The target was a HEAT repeat domain-containing protein from Bacillaceae.

Target sequence: MEKKFMGQVNEFRLWASKHTRTAPAGEWETEYLRWESIYQDSAELVAGIPVSQWDHDVLDNFLYILARDNECENILELLIQHPEQLIAIARHAVTYEDPDTRWQIAFGLGEIATKNEEVKNLSNQFLQDGHEYVRRRASMAWEKKWTI

Starting minibinder sequence: SLERMMERLQRMLKRFSDAIENGTQSSDFIEDEMKEVARFAEKLMAAVEKSPGDISPEQWQQIRALMQRLPELMQAVEDR

Structure prediction before any mutation:
Amino acid sequence: MEKKFMGQVNEFRLWASKHTRTAPAGEWETEYLRWESIYQDSAELVAGIPVSQWDHDVLDNFLYILARDNECENILELLIQHPEQLIAIARHAVTYEDPDTRWQIAFGLGEIATKNEEVKNLSNQFLQDGHEYVRRRASMAWEKKWTI
Amino acid sequence: SLERMMERLQRMLKRFSDAIENGTQSSDFIEDEMKEVARFAEKLMAAVEKSPGDISPEQWQQIRALMQRLPELMQAVEDR
């Protein structure tokens, strides 16, 4: 599972290195032809192994490829179906460098049914994020979940 | 790639529709949902314009249905 996932993400990284481009991120990345393999291996990984047991390199590649999927949000939808895994990812995403990972996870915390102090604390951290779009998505998620 | 964008737009339109019907959501929330849907719909149409000959009649029908849904939801926002 982890080995297959790593191979798929590394192939994407190689492809992307040849397309380091002028268009906004995400738009050109939808041209990669093997997204279905990434989604399938991501689904197997998320369903099969708790995030706390992932190797550091696996976690890093997952956060990376999640950011690259920002236009389609298919990996985010997968995480929403696995609330405990999404929460575990959020623990790392709060400090992850790419805002495209951060705003997706912030949004996802509002989508899951889980409603506890950890989810509230993580959501609050995204509300105070340095990036405007991350804060906006966090605010939408917060309103949906905590202000009713 | 086009199919994935259409699937995402479908999900966004459903979320927007649900938000309009939910009486507890603020006007700012509804505006933000609308902006996200509009932004993505523009991206989908830009992708369509790049390769219009690659689009099947079934896909055109789906695209038209999605694009008709957005003005309907925007009208529903105004009617609130």

All structures and binding outcomes described here were computed, and none was measured.

## Step 1: Binder positions 26, 36 and 50

For S26V, E36R and K50V together, the model expected binding to fall, and the starting design remained the current lead. The binder's loop residue Ser26 had hydrogen bonded to target Glu143. Its Glu36, on helix 2, had hydrogen bonded to target Tyr133 and formed salt bridges with Arg136 and Arg137, while its Lys50 had no lasting contact. The variant could not be placed reliably on the target. Putting an arginine beside two others was a plausible cause, although valine also removed the serine hydroxyl.

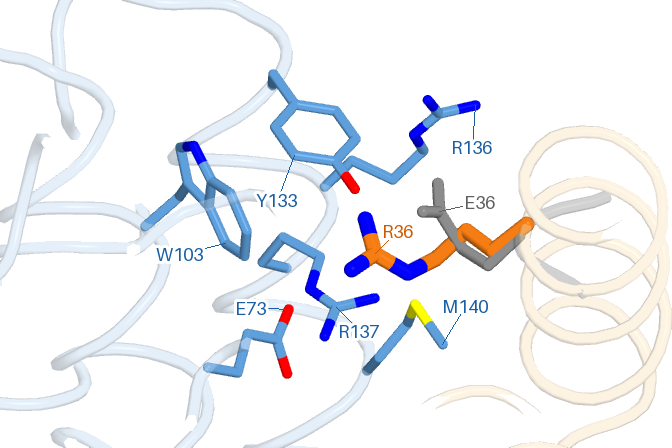
E36R, overlaid on the earlier design's pose, near target Tyr133, Arg136 and Arg137, with the old side chain gray, the new one orange and target residues blue. The close-ups each come from a single predicted structure, whose polar contacts are dashed; only those that persist from model to model count as bonds in the text.

## Step 2: Binder positions 4, 16 and 40

Predicted binding after R4H, F16L and F40V was about unchanged, so none was kept. On helix 1, Arg4 had rested against target Trp35 and Tyr39 and formed a salt bridge with the target's Glu36. His4 hydrogen bonded to that glutamate and lay against Tyr39 and Cys72, apparently an even exchange. Binder positions 16 and 40 had little or no contact before or after.

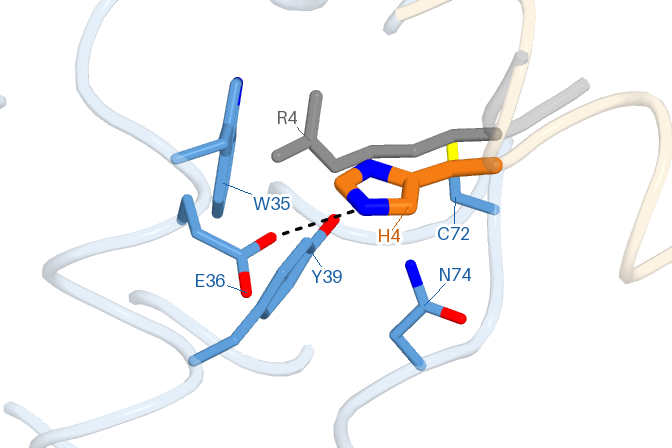
R4H beside target Trp35, Glu36, Tyr39 and Cys72.

## Step 3: Binder position 36

The E36Y mutant was predicted to bind less avidly than the current lead and was dropped. No dependable complex emerged. Tyrosine can hydrogen bond, but it is bulky and lacks the charge that had paired the binder's glutamate with target Arg136 and Arg137.

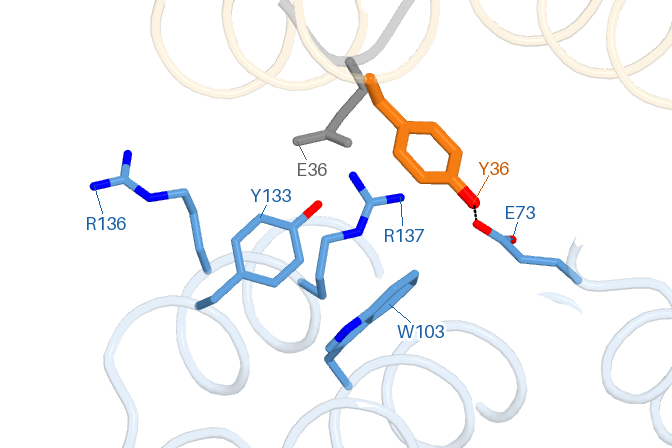
E36Y near target Tyr133, Arg136 and Arg137.

## Step 4: Binder positions 8, 25 and 40

With R8K, Q25M and F40L, the binder was modelled to hold the target more loosely, and the lead stood. Binder Arg8 had hydrogen bonded to the backbone of target Asn70 and Glu71 and formed salt bridges with Glu71 and Glu73. Gln25 and Phe40 had only grazed the target. The variant's placement was too uncertain to show which replacement mattered.

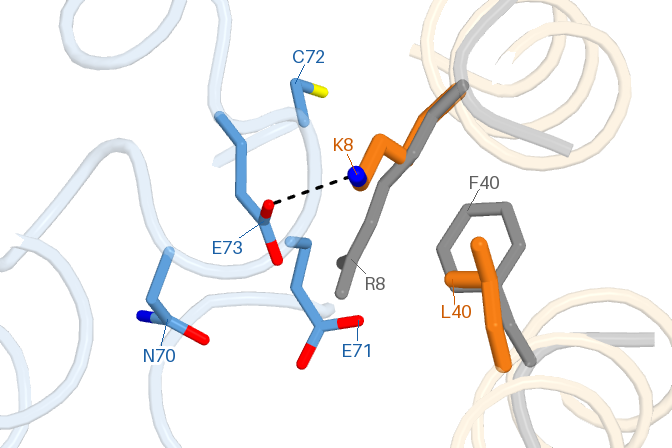
R8K and F40L with target Asn70, Glu71, Cys72 and Glu73.

## Step 5: Binder positions 4, 11 and 26

For R4I, R11N and S26L, the model expected weaker binding, and all were discarded. Binder Arg11 had formed a salt bridge with target Glu77 and a hydrogen bond to the backbone of Cys72. The replacements removed its charge, that of Arg4 and the hydroxyl of Ser26 at once. Any of these losses might explain why the variant found no convincing position.

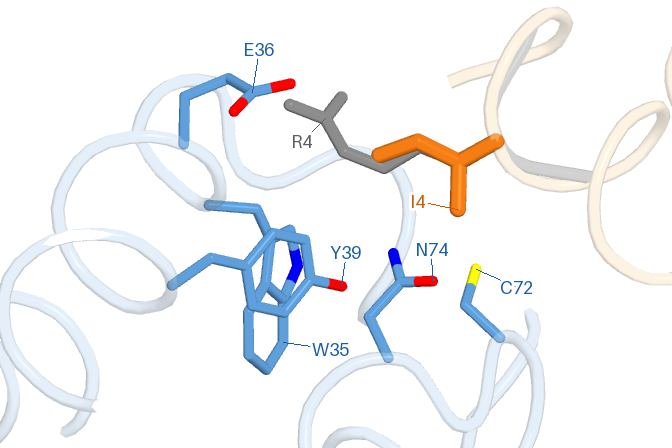
R4I, overlaid on the earlier design's pose, near target Trp35, Glu36 and Tyr39.

## Step 6: Binder positions 11, 25 and 29

Binding after R11Y, Q25M and F29H was predicted to be reduced, leaving the lead in place. Binder Phe29, on helix 2, had lain across target Met140, Glu143 and Lys144. Histidine offered a smaller, more polar ring there, and tyrosine at 11 could not form a salt bridge with target Glu77. The modelled complex was unreliable, so these remained possible reasons only.

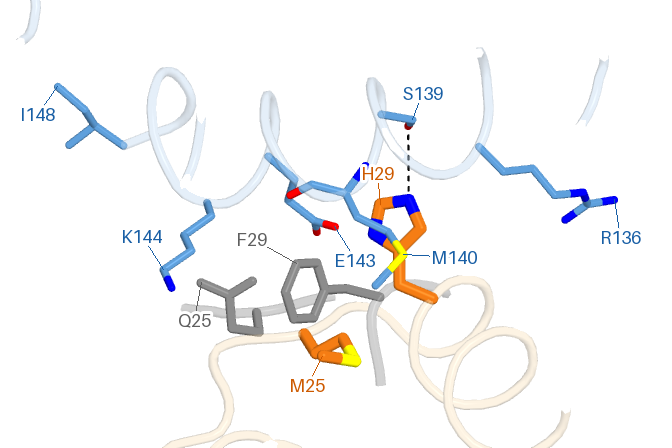
F29H and Q25M near target Met140, Glu143 and Lys144.

## Step 7: Binder position 36

The E36N mutant was expected to bind less avidly than the current lead and was set aside. Its position on the target was again uncertain. Asparagine is small and polar, so bulk could not be the shared problem with tyrosine. Both results suggested that target Arg136 and Arg137 favored a negative charge here.

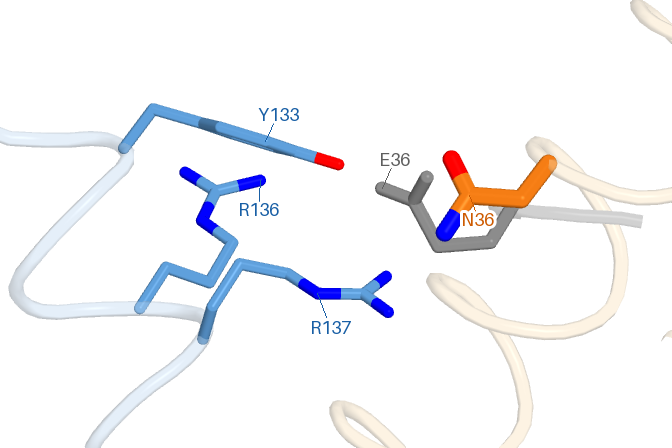
E36N beside target Tyr133, Arg136 and Arg137.

## Step 8: Binder position 32

With D32F, the binder was predicted to grip the target more tightly, and it became the current lead. Asp32, on helix 2, had touched target Arg136 and Met140 without forming a salt bridge. Phe32 kept both contacts and added Tyr133 and Arg137. An aromatic ring suits methionine and the flat faces of arginines, and this broader packing apparently outweighed binder Glu36 losing its salt bridge to Arg136 and its packing against Tyr133.

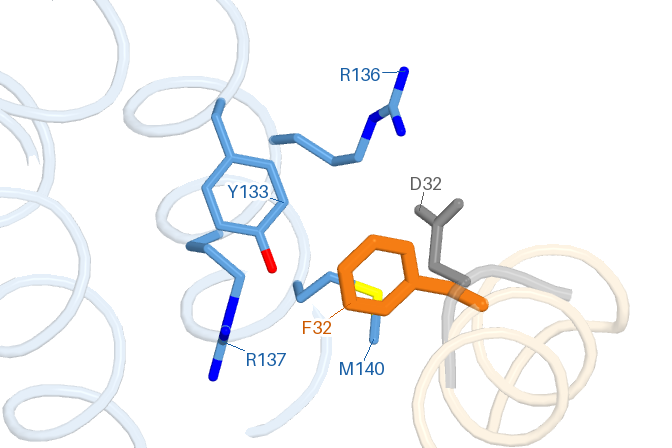
D32F among target Tyr133, Arg136, Arg137 and Met140.

## Step 9: Binder positions 11, 25 and 26

For R11H, Q25R and S26N, the model expected binding to fall sharply, and the D32F design stayed in the lead. Binder Arg11 had been engaging target Cys72, Asn74 and Glu77, and Ser26 had been holding Glu143. Histidine is shorter than arginine and mostly uncharged, so it probably could not do the same job. With no trustworthy complex, however, blame could not be divided.

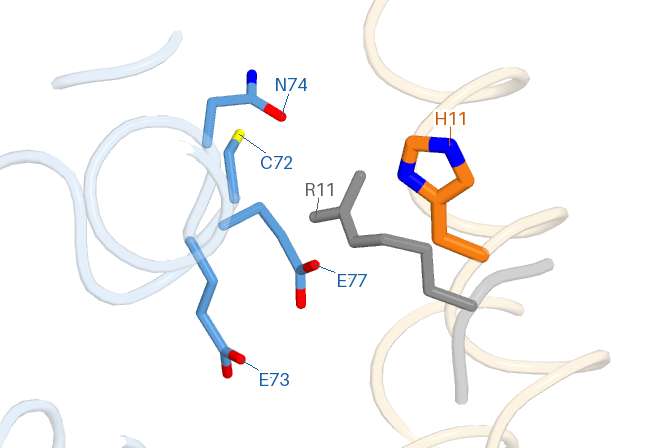
R11H near target Cys72, Asn74 and Glu77.

## Step 10: Binder position 8

Predicted binding after R8N improved, and the replacement was carried forward. Like Arg8, Asn8 hydrogen bonded to the backbone of target Glu71 and touched Cys72, but it gave up the packing and salt bridge with Glu73. Binder Glu33 also lost contact with target Met140. The contacts did not explain the gain, though they showed that a short amide could supply the backbone bond.

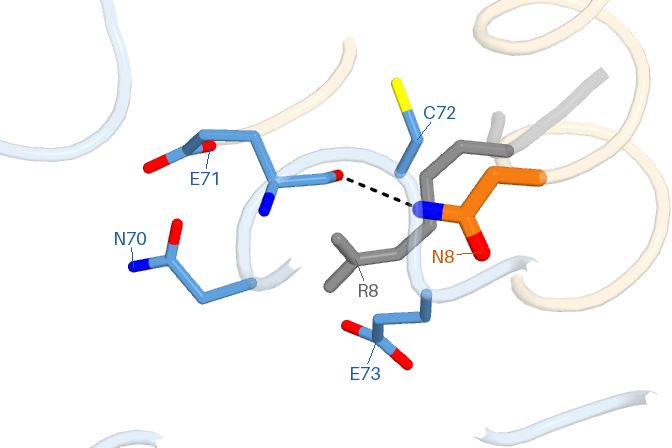
R8N beside target Glu71, Cys72 and Glu73.

## Step 11: Binder position 32

The F32Q mutant was predicted to bind less avidly than the current lead, so Phe32 stayed. Gln32 reached target Arg136 and Met140 but lost Arg137, even as binder Glu33 regained Met140. Glutamine thus resembled the original aspartate, supporting the idea that this site rewarded a broad ring.

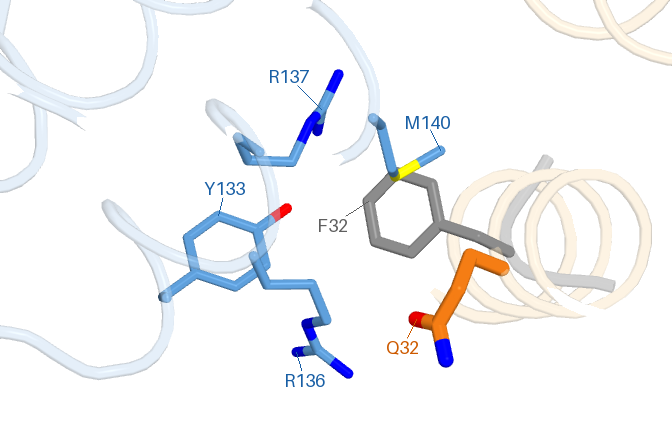
F32Q with target Arg136, Arg137 and Met140.

## Step 12: Binder positions 1, 24 and 48

With S1M, T24R and V48A, the binder was modelled to bind more tightly, and all three entered the current lead. At the N-terminus, Ser1 had only brushed target Thr30, whereas Met1 settled against Trp35 and Tyr39, good partners for a flexible nonpolar chain. Binder position 24 traded a glancing contact with target Glu143 for one with Ile148, and position 48 made no lasting contact. Met1 was the likeliest contributor, but it was not tested alone.

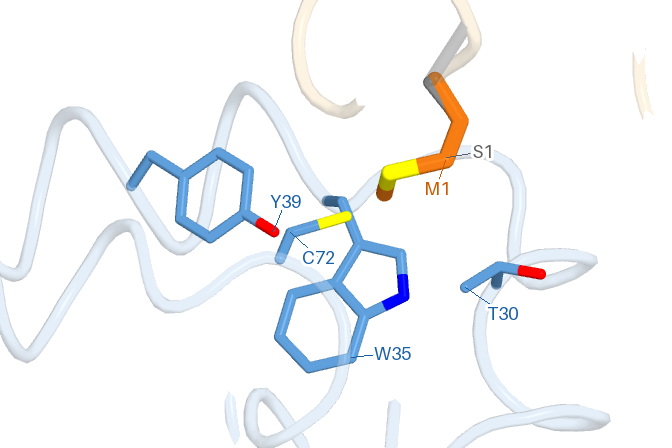
S1M near target Thr30, Trp35 and Tyr39.

## Step 13: Binder position 4

For R4H alone, the model expected binding to hold steady, and the lead kept arginine. His4 exchanged the salt bridge with target Glu36 for hydrogen bonds to Glu36 and Asn74, and it touched Tyr39 and Cys72. Binder Met5 gained contact with Cys72, while Met1 lost Tyr39. As in step 2, gains and losses seemed to cancel.

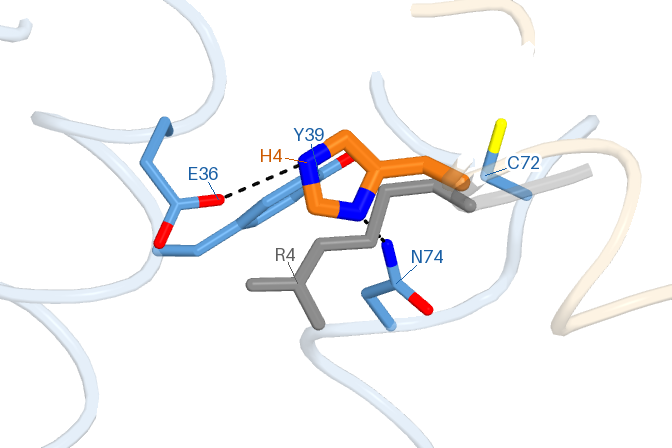
R4H among target Glu36, Tyr39, Cys72 and Asn74.

## Step 14: Binder position 5

Binding after M5L was predicted to be essentially unchanged, and it was not adopted. Met5 had skimmed target Cys72, and Leu5 skimmed Glu71 and Cys72. Binder Arg4 picked up Thr30, Trp35 and Cys72 but lost its salt bridge to target Glu36, and Met1 left Trp35 and Tyr39. Contacts were redistributed with no evident net benefit.

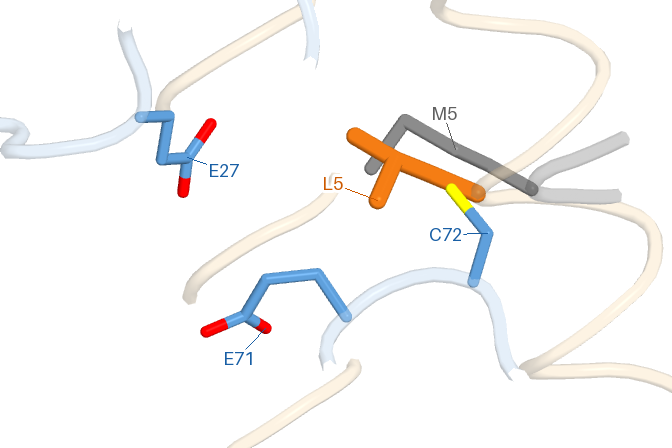
M5L near target Glu71 and Cys72.

## Step 15: Binder positions 4 and 12

The R4H and M12Y double mutant was expected to bind more avidly than the current lead, and replaced it. Met12, on helix 1, had made no lasting contact, but Tyr12 lay against target Glu73 and Arg137 and hydrogen bonded to both. His4 bonded to target Glu36 and Asn74 as before. Binder Asn8 gained a hydrogen bond to Glu73, while Met1 swapped Tyr39 for Cys72 and binder Arg39 lost a salt bridge with target Glu71. Since R4H alone had been neutral on the same lead, the gain probably came from tyrosine's ring and hydroxyl.

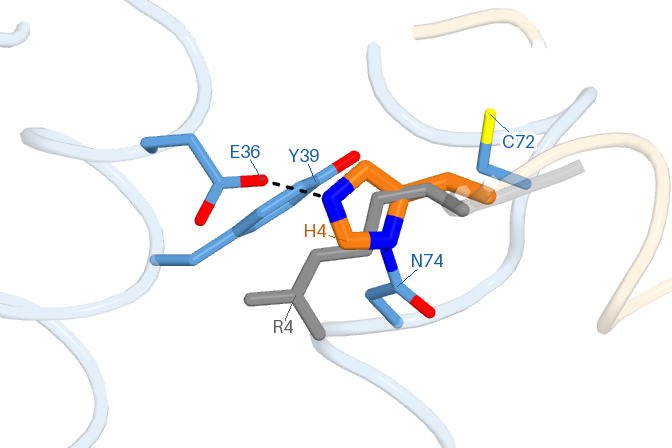
R4H with target Glu36, Tyr39, Cys72 and Asn74.

## Step 16: Binder position 25

With Q25F, the binder was predicted to bind about as well as the current lead, which kept glutamine. Phe25 turned faint loop contacts with target Glu143 and Lys144 into fuller packing. This brought no clear benefit, perhaps because those flexible, charged side chains offered the ring little shelter from water.

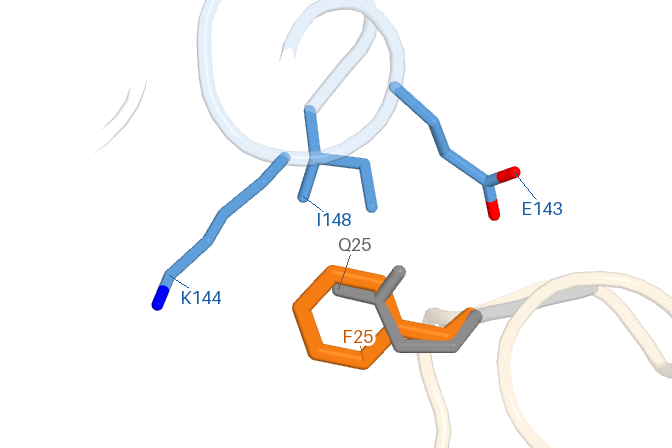
Q25F beside target Glu143 and Lys144.

## Step 17: Binder positions 29 and 35

For F29N and K35E, the model expected binding to fall, and neither was kept. Asn29 hydrogen bonded to target Ser139 and Glu143 and still touched Met140, but it lost Phe29's contact with Lys144. Binder position 35 had no lasting contact either way. Binder Phe32 gained target Tyr133, while Arg15 came near the like charge of target Arg137. Losing the ring at 29 was a plausible cause.

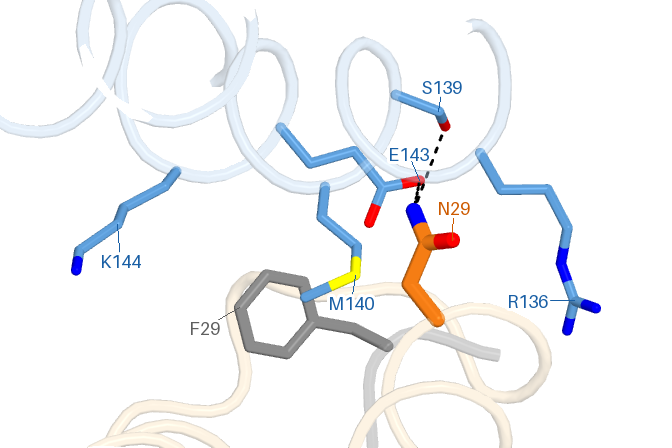
F29N near target Ser139, Met140, Glu143 and Lys144.

## Step 18: Binder positions 29 and 43

Predicted binding after F29N and K43R was reduced, so the lead was retained. Binder Arg43 preserved the salt bridge from Lys43 to target Glu71. Asn29 hydrogen bonded to target Arg136, Ser139 and Glu143 but again missed Lys144. Elsewhere, new contacts formed with Met140 and Tyr133, though binder Arg39 lost its hydrogen bond to the latter. Two setbacks sharing F29N suggested that extra hydrogen bonds did not compensate for aromatic packing.

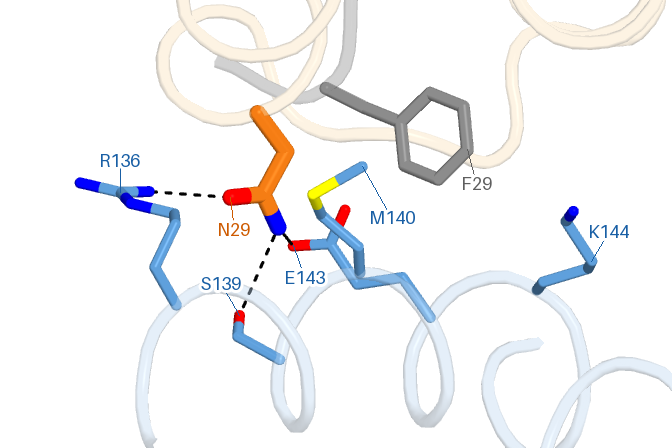
F29N with target Arg136, Ser139, Met140 and Glu143.

## Step 19: Binder position 12

The Y12N mutant was predicted to bind less avidly than the current lead and was rejected. Asn12 lost the contacts with target Glu73 and Arg137, and binder Asn8 lost its hydrogen bond to Glu73. New salt bridges from binder Arg15 to target Glu77 and Glu111 did not make up the difference. Asparagine seemed too short, and methionine had lacked a hydroxyl, whereas tyrosine supplied both reach and hydrogen bonding.

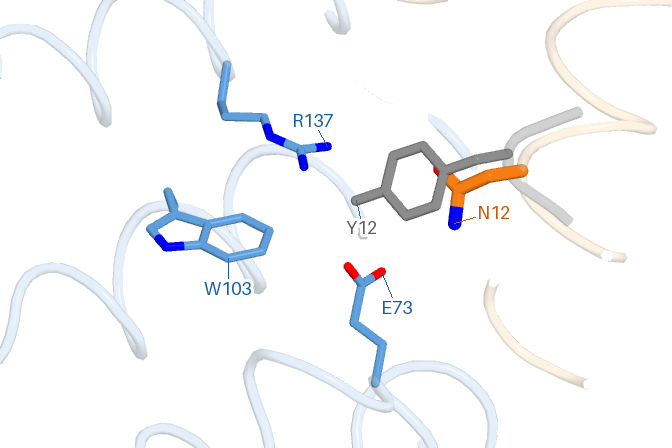
Y12N near target Glu73 and Arg137.

## The resulting design

The best design came from step 15 and carried S1M, R4H, R8N, M12Y, T24R, D32F and V48A. It was predicted to bind far better than the starting design, and its interface was modelled with confidence.

Final sequence: MLEHMMENLQRYLKRFSDAIENGRQSSDFIEFEMKEVARFAEKLMAAAEKSPGDISPEQWQQIRALMQRLPELMQAVEDR

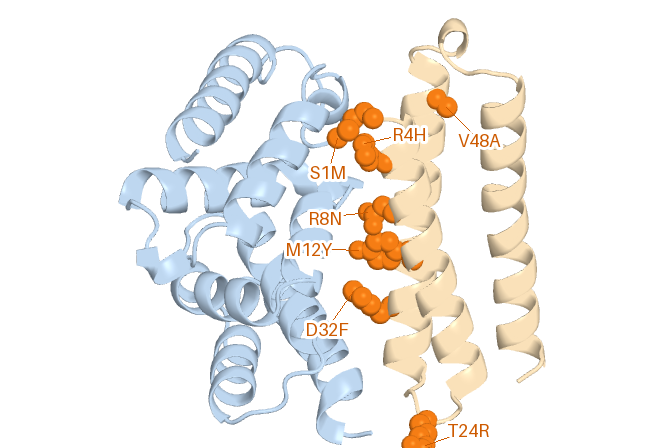
The whole final complex, with the target pale blue, the binder pale orange and side chains that differ from the start as orange spheres.

## What this target wants

The predictions favored aromatic side chains around the target's Arg136, Arg137 and Met140. The clearest cases were binder Phe32, which covered all three, and Tyr12, which linked Arg137 to Glu73. Phe29 appeared to play a similar part over Met140 and Lys144. Beside these rings, binder position 36 did best with a negative charge facing Arg137.

On helix 1, the predictions favored a short amide at 8 for the backbone of target Glu71 and, less certainly, methionine at 1 against Trp35. Position 4 accepted arginine or histidine. Binder Arg11 and Ser26, partners of target Glu77 and Glu143, seemed worth keeping, although they were only ever changed alongside other residues. The lead also retained salt bridges from binder Lys43 to target Glu71 and from Lys50 to Glu31.

The predictions argued against removing the charge at binder position 36 or replacing the rings at 12, 32 and probably 29 with smaller polar groups. Leucine at 5 and phenylalanine at 25, both at the edge of the interface, offered no predicted advantage.